# Substitutions in a minibinder against Albula profilin

The target was profilin from Albula.

Target sequence: MSWDAHVDDIMQPDNVIDCAIVGCLPGQELMWGSFKDGTFRNITSAEVKALMTSERSSLLSNGVTLGNIKCTVLRDMLFDPDSDTDTGTGTMDLRTKATGNEPTYCICVVKTKTALVFVKGKPDSHGGNLNVVADKKVSYLKSCGY

Starting minibinder sequence: SARRAREDIVDSLEIEIERLDYGFFYFPRRARRRLGGGEAERRVRSARRLVEFLKRLLRALIRIVRSQ

In silico complex, binder last:
Amino acid sequence: MSWDAHVDDIMQPDNVIDCAIVGCLPGQELMWGSFKDGTFRNITSAEVKALMTSERSSLLSNGVTLGNIKCTVLRDMLFDPDSDTDTGTGTMDLRTKATGNEPTYCICVVKTKTALVFVKGKPDSHGGNLNVVADKKVSYLKSCGY
Amino acid sequence: SARRAREDIVDSLEIEIERLDYGFFYFPRRARRRLGGGEAERRVRSARRLVEFLKRLLRALIRIVRSQ
């Protein structure tokens, strides 16, 4: 299955509006696949490097950008193998910052050994429902050795 | 400006409410993995009550800030 096919699979639920799969190993922070009509296609290697920092508290204090969109970090368990997921994978929950009266969006990030999976939901979606979708795909990828 | 400062405070309080929601959403699964069923359910009930109380306080504070 191609990486774009994995992205399409993640995009199937009605509440998912954007998705990307990006390598996270040092020197290998490259886009593996993305939804073409969203902002996650614009995620940069610098943004992935920022998410992989050893200084986790700075993310909660300062936020991050994803595809040049500012986000607030709501919960960071990306490097905790005893995370809340059924697979024990690391997760991170974010919300985009509004400019003016635009809606904000929930984001779930799930980490494998080699990649980050980004999923964005509709404005009224709870990020926990995104985690269900992302965790299913990540569980499969881990079984394949990623 | 005073208006901008109030909006910044409200935005911060809304973020804290959402942080509480995420902590509660994931807590029952974590408790069940780590504890026996009866103990997990007691911990979940206690956590739910605390989170709902804190959310009510934060929402009340938002109303106070907005009324100024």

All structures and changes in binding described here were computed, and none was checked by experiment.

## Arg19→Tyr

The starting design was the first reference, the best design so far on which each mutant was built. Its Arg19, in the first helix, hydrogen-bonded to the backbone of profilin's Leu60 and Val73 and lay against Leu74. Tyrosine here was predicted to weaken binding greatly. No reliable pose emerged, probably because a rigid ring cannot match arginine's reach and multiple hydrogen-bond donors.

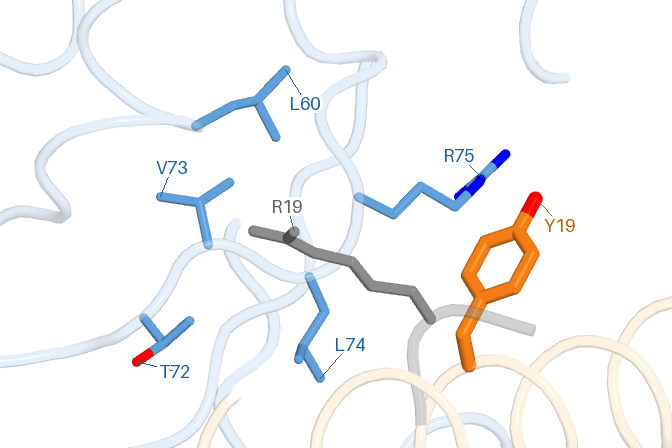
Arg19→Tyr near target Leu60, Val73 and Leu74, with the old side chain gray, the new one orange and target residues blue. Here and below, any dashes link polar atoms that lie close in one sampled model; the text goes by what most predictions agree on, which may be fewer bonds.

## Asp21→Leu, Arg29→His and Arg33→Glu

Binder Asp21 and Arg29 grazed target His126 and Asp84, respectively, while Arg33 hydrogen-bonded to the Ser83 backbone. Together, the substitutions were predicted to be very damaging. The pose was uncertain, but trading positive charge for negative beside an acidic target loop may have caused repulsion.

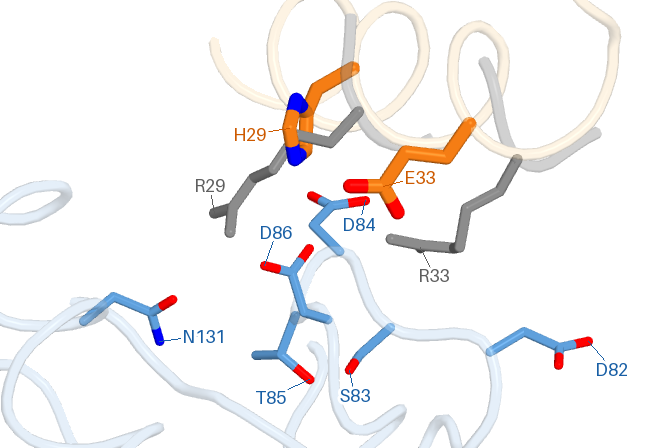
Arg29→His and Arg33→Glu, overlaid on the earlier pose, near target Asp82, Ser83 and Asp84.

## Glu18→Lys

Binder Glu18 rested on target Leu74 and formed a salt bridge with Arg95. Reversing its charge was predicted to weaken binding sharply. The mutant could not be placed reliably, likely because an attractive pair had become two positive charges.

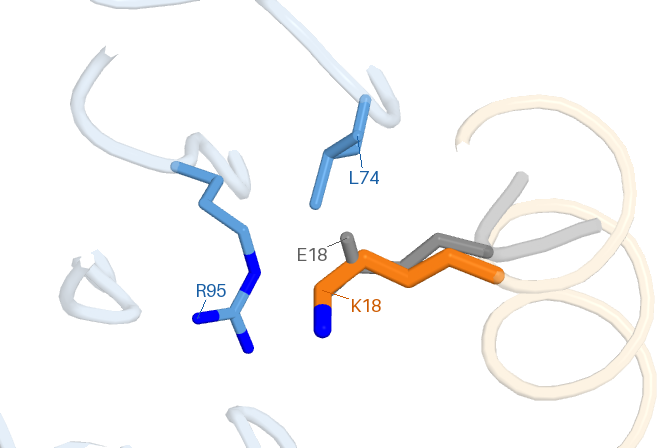
Glu18→Lys, overlaid on the earlier pose, beside target Leu74 and Arg95.

## Phe25→Tyr and Tyr26→Phe

Binder Phe25 lay against target His126 and Gly128, and Tyr26 against Arg75, Asp84 and Asn131. The exchange was predicted to be tolerated, and the reference stayed. Tyr25 kept both contacts, while Phe26 lost only Asn131, suggesting that the rings mattered more than a hydroxyl in this pose.

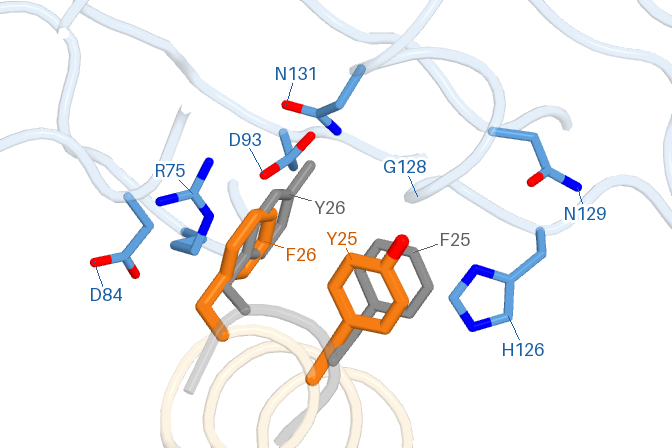
Phe25→Tyr and Tyr26→Phe near target Arg75, His126, Gly128 and Asn131.

## Ile15→Phe and Tyr22→Phe

Binder Ile15 sat on the target strand at Thr72 and Leu74. Tyr22 touched Leu74, Arg75, Asp93 and Gly127, hydrogen-bonding to the glycine's backbone. The prediction for this pair was much weaker binding, with no dependable pose. Crowding at position 15 or loss of the hydroxyl could have contributed, but the effects were inseparable.

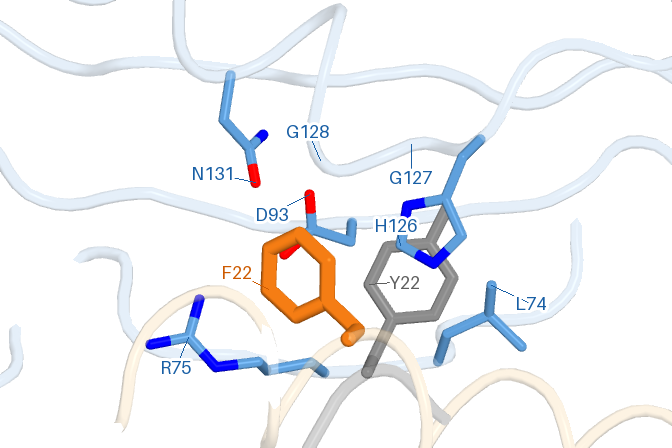
Tyr22→Phe near target Leu74, Arg75, Asp93 and Gly127.

## Phe25→Leu and Arg33→Gly

These substitutions removed the binder's ring against target His126 and Gly128 and its hydrogen bond to Ser83. Binding was predicted to change little, so the reference was retained. Neither new residue held a steady contact. The pose shifted, and binder Tyr22 and Arg34 lost their hydrogen bond to Gly127 and salt bridge with Asp82, respectively. The contacts did not explain this tolerance.

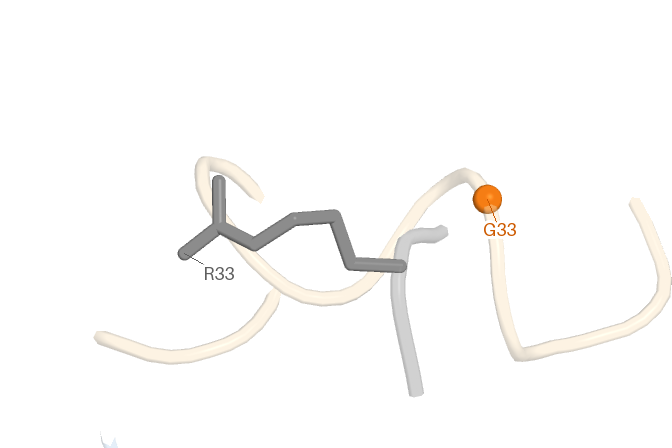
Arg33→Gly, with the old binder overlaid on the new pose and no target residue close enough to draw.

## Glu18→Lys and Tyr22→Phe

Binder Glu18 paired with target Arg95, and Tyr22 hydrogen-bonded to Gly127. Changing both was predicted to be highly damaging, and the binder's placement was uncertain. Lys18 alone had done the same, so this mutant said little about Phe22.

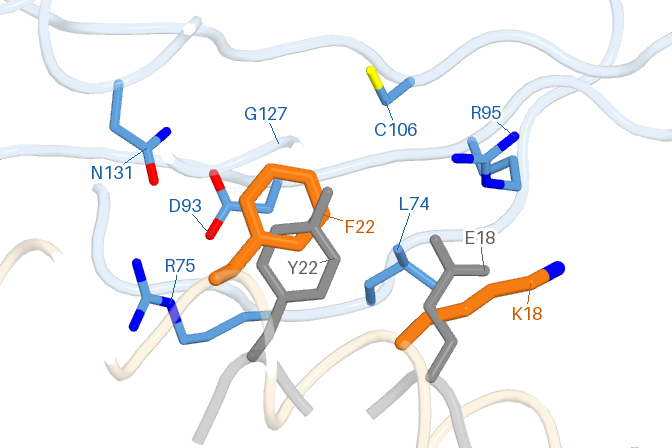
Glu18→Lys and Tyr22→Phe near target Leu74, Arg95 and Gly127.

## Glu18→Asp, Tyr26→Leu and Arg30→Asp

Besides binder Glu18's salt bridge with target Arg95, these substitutions affected Tyr26, against Arg75, Asp84 and Asn131, and Arg30, which brushed Met77, Asp82 and Asp84. The mutant was predicted to weaken binding, and it gave no trustworthy pose. Plausibly, Asp18 was too short, Leu26 covered less surface, or Asp30 repelled the acidic loop.

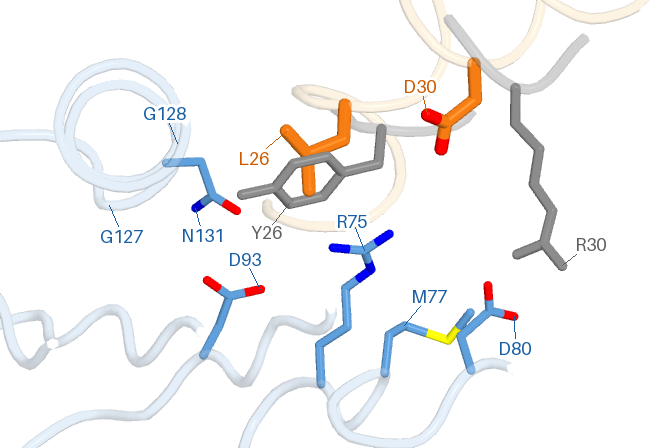
Tyr26→Leu and Arg30→Asp near target Arg75, Met77, Asp80 and Asn131.

## Ile15→Leu, Glu18→Met and Tyr22→Arg

All three original binder residues converged on target Leu74, with Glu18 also pairing with Arg95. Replacing them was predicted to weaken binding severely. No convincing pose was found. Methionine could not form the salt bridge, and Arg22 may have been unwelcome near target Arg75, though neither effect was isolated.

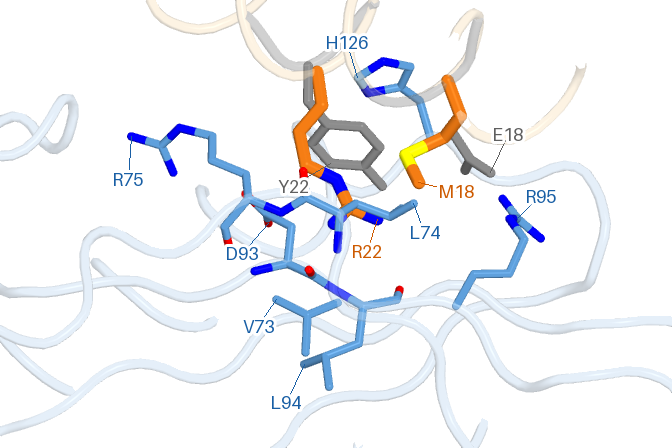
Glu18→Met and Tyr22→Arg, overlaid on the earlier pose, near target Leu74, Arg75 and Arg95.

## Phe25→Tyr and Arg29→Gln

Binder Phe25 contacted target His126 and Gly128, whereas Arg29 only skimmed Asp84. These substitutions were predicted to be neutral and were not kept. Tyr25 preserved the ring's contacts and Gln29 hydrogen-bonded to target Asp86, so the mutant apparently gave up little.

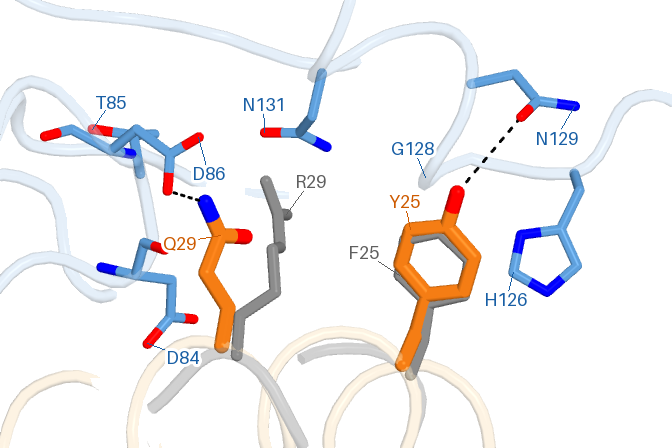
Phe25→Tyr and Arg29→Gln near target Asp84, Asp86, His126 and Gly128.

## Asp11→Trp, Phe24→Leu and Arg33→Lys

Binder Asp11 and Phe24 had no lasting target contacts, while Arg33 hydrogen-bonded to Ser83. The combination was predicted to strengthen binding and became the reference.

Trp11 lay against target Arg95, Lys97 and Thr104. Leu24 made no steady contact, Lys33 grazed Ser83 and Thr85, and binder Tyr22 lost touch with Arg75. Tryptophan was the likeliest contributor, since its broad ring suits long, positively charged side chains, but it was never tested alone.

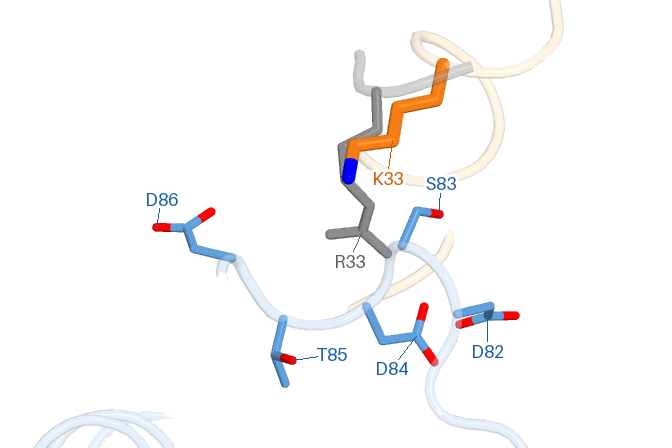
Arg33→Lys beside target Asp82, Ser83 and Thr85.

## Arg30→Ser and Lys33→Arg

Both binder residues lightly touched the target's acidic loop, Arg30 at Met77, Asp82 and Asp84, and Lys33 at Ser83 and Thr85. The pair was predicted to leave binding about the same and was set aside. Ser30 had no steady contact, while Arg33 hydrogen-bonded to the Asp82 backbone, perhaps offsetting a small loss.

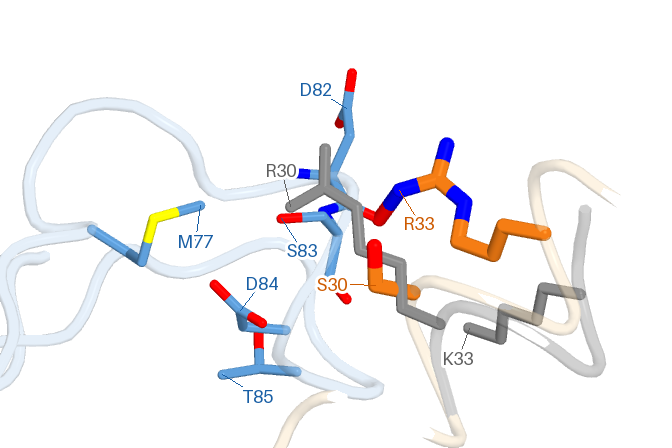
Arg30→Ser and Lys33→Arg near target Met77, Asp82 and Ser83.

## Asp21→Glu and Tyr22→Ile

In the reference, binder Asp21 had no persistent contact, and Tyr22 sat against target Leu74, Asp93 and Gly127. This mutant was predicted to strengthen binding greatly, making it the new reference.

Glu21 brushed target His126, and Ile22 nestled against Leu74, Arg75 and Asp93. Binder Tyr26 gained a hydrogen bond to Asp93, Phe25 reached Asn131, and Arg19 exchanged its hydrogen bond to the Leu60 backbone for one to that of Leu74. The compact isoleucine may have let the helix settle better, although glutamate, which favors helices more than aspartate does, could have helped.

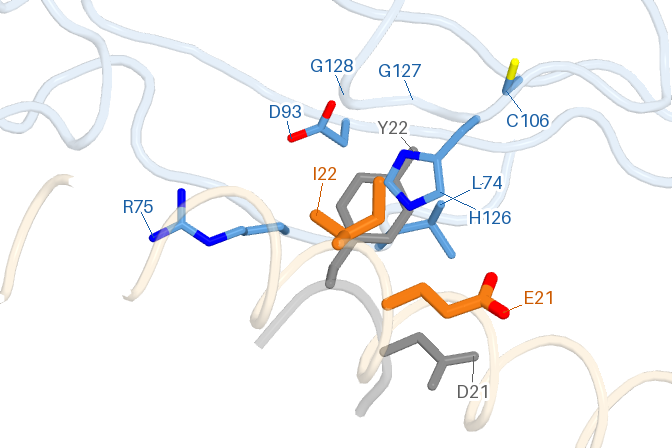
Asp21→Glu and Tyr22→Ile near target Leu74, Arg75, Asp93 and His126.

## Arg29→Lys

Binder Arg29 now hydrogen-bonded to target Asn131. Lysine was predicted to be damaging. It kept the charge but held no steady contact, suggesting that this pose depended on arginine's reach and hydrogen-bonding geometry, as the earlier pose that accepted glutamine had not.

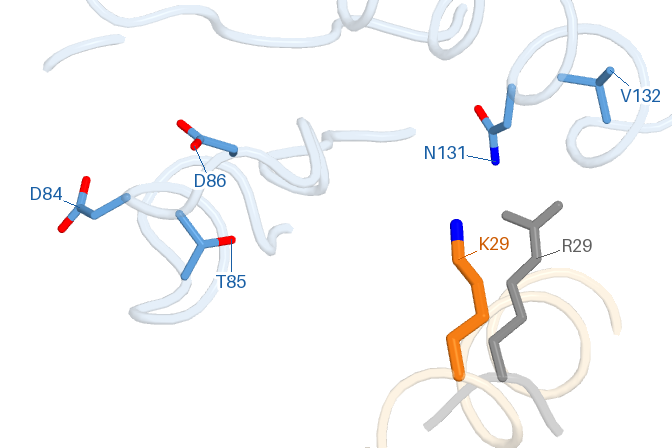
Arg29→Lys near target Thr85, Asn131 and Val132.

## Arg3→Ala

Arg3, near the start of the binder's first helix, had no stable contact with profilin. Alanine was predicted to be advantageous and was carried into the reference. It made no steady contact either, so the interface offered no explanation. Removing positive charge near the helix's amino terminus may have steadied the helix.

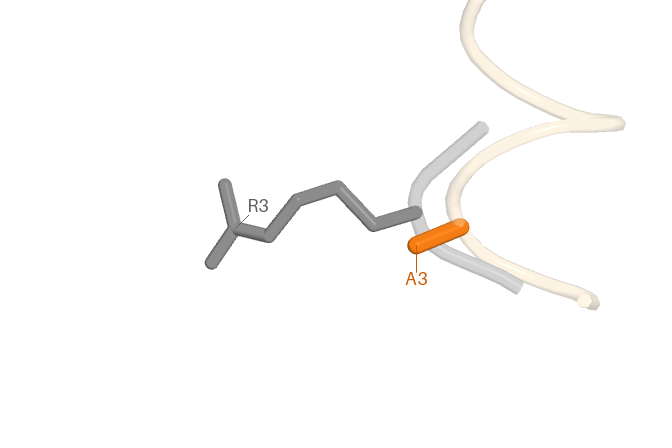
Arg3→Ala, with no target residue close enough to draw.

## Tyr26→Phe

Binder Tyr26 lay against target Arg75 and hydrogen-bonded to Asp93 and Asn131. Removing its hydroxyl was predicted to weaken binding drastically. Phe26 touched Arg75, Asp84 and Asn131 but formed neither bond. Binder Phe25 and Arg29 also lost their contacts with Asn131, and Arg19 its hydrogen bond to Leu74. The hydroxyl seemed to anchor a wider network, which would explain why it had been dispensable before those bonds formed.

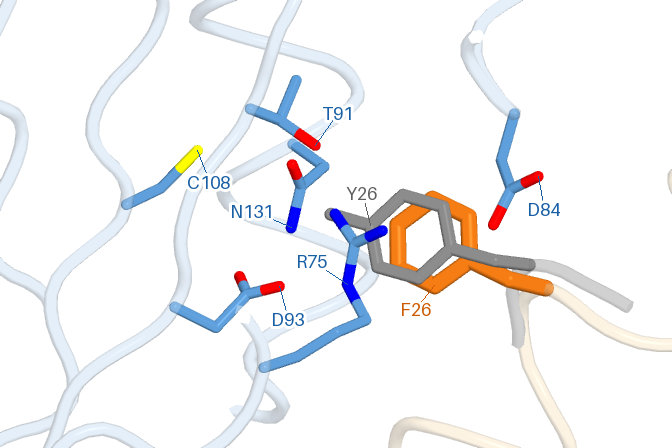
Tyr26→Phe near target Arg75, Asp93 and Asn131.

## What this profilin wants from a binder

The best design carried Arg3→Ala, Asp11→Trp, Asp21→Glu, Tyr22→Ile, Phe24→Leu and Arg33→Lys. It was predicted to bind far more strongly than the starting design, with a confidently modelled interface.

Final sequence: SAARAREDIVWSLEIEIERLEIGLFYFPRRARKRLGGGEAERRVRSARRLVEFLKRLLRALIRIVRSQ

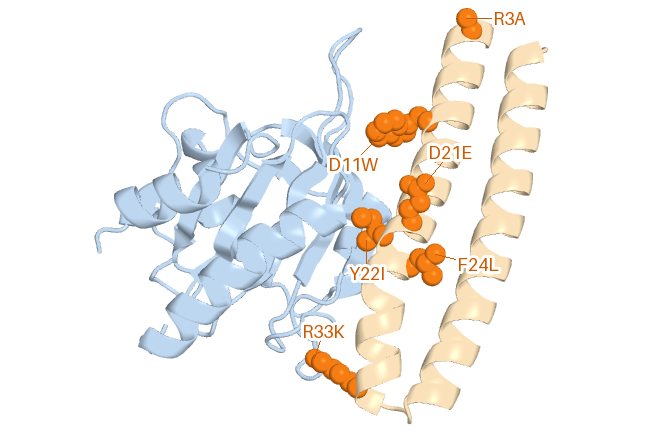
The final complex, with the target pale blue, the binder pale orange and side chains that differ from the start as orange spheres.

The predictions favored one helix lying across the target's strands. Binder Glu18 supplied a negative charge for target Arg95, and Arg19 donated hydrogen bonds to the Val73 and Leu74 backbone. Around them, the favored designs had branched hydrophobic residues, Ile15 on Thr72 and Leu74 and Ile22 by Arg75, Asp93 and Gly127, plus a large aromatic, Trp11, against Arg95, Lys97 and Thr104. Those three choices were tested only in combinations.

Farther along, the predictions favored binder Tyr26 bonding to target Asp93 and Asn131, and Arg29 bonding to Asn131. Phe25 covered Gly128, Asn131 and Val132, though that position had been permissive in the starting design. Positive side chains suited the acidic loop, where binder Arg30 paired with Asp80, despite lying near target Arg75, and Arg34 paired with Asp82. Positions 30 and 33 allowed some variation.

The predictions argued against lysine at binder position 18, tyrosine at 19 and, once the Asn131 network had formed, phenylalanine at 26 or lysine at 29. More tentatively, they disfavored acidic side chains facing the acidic loop.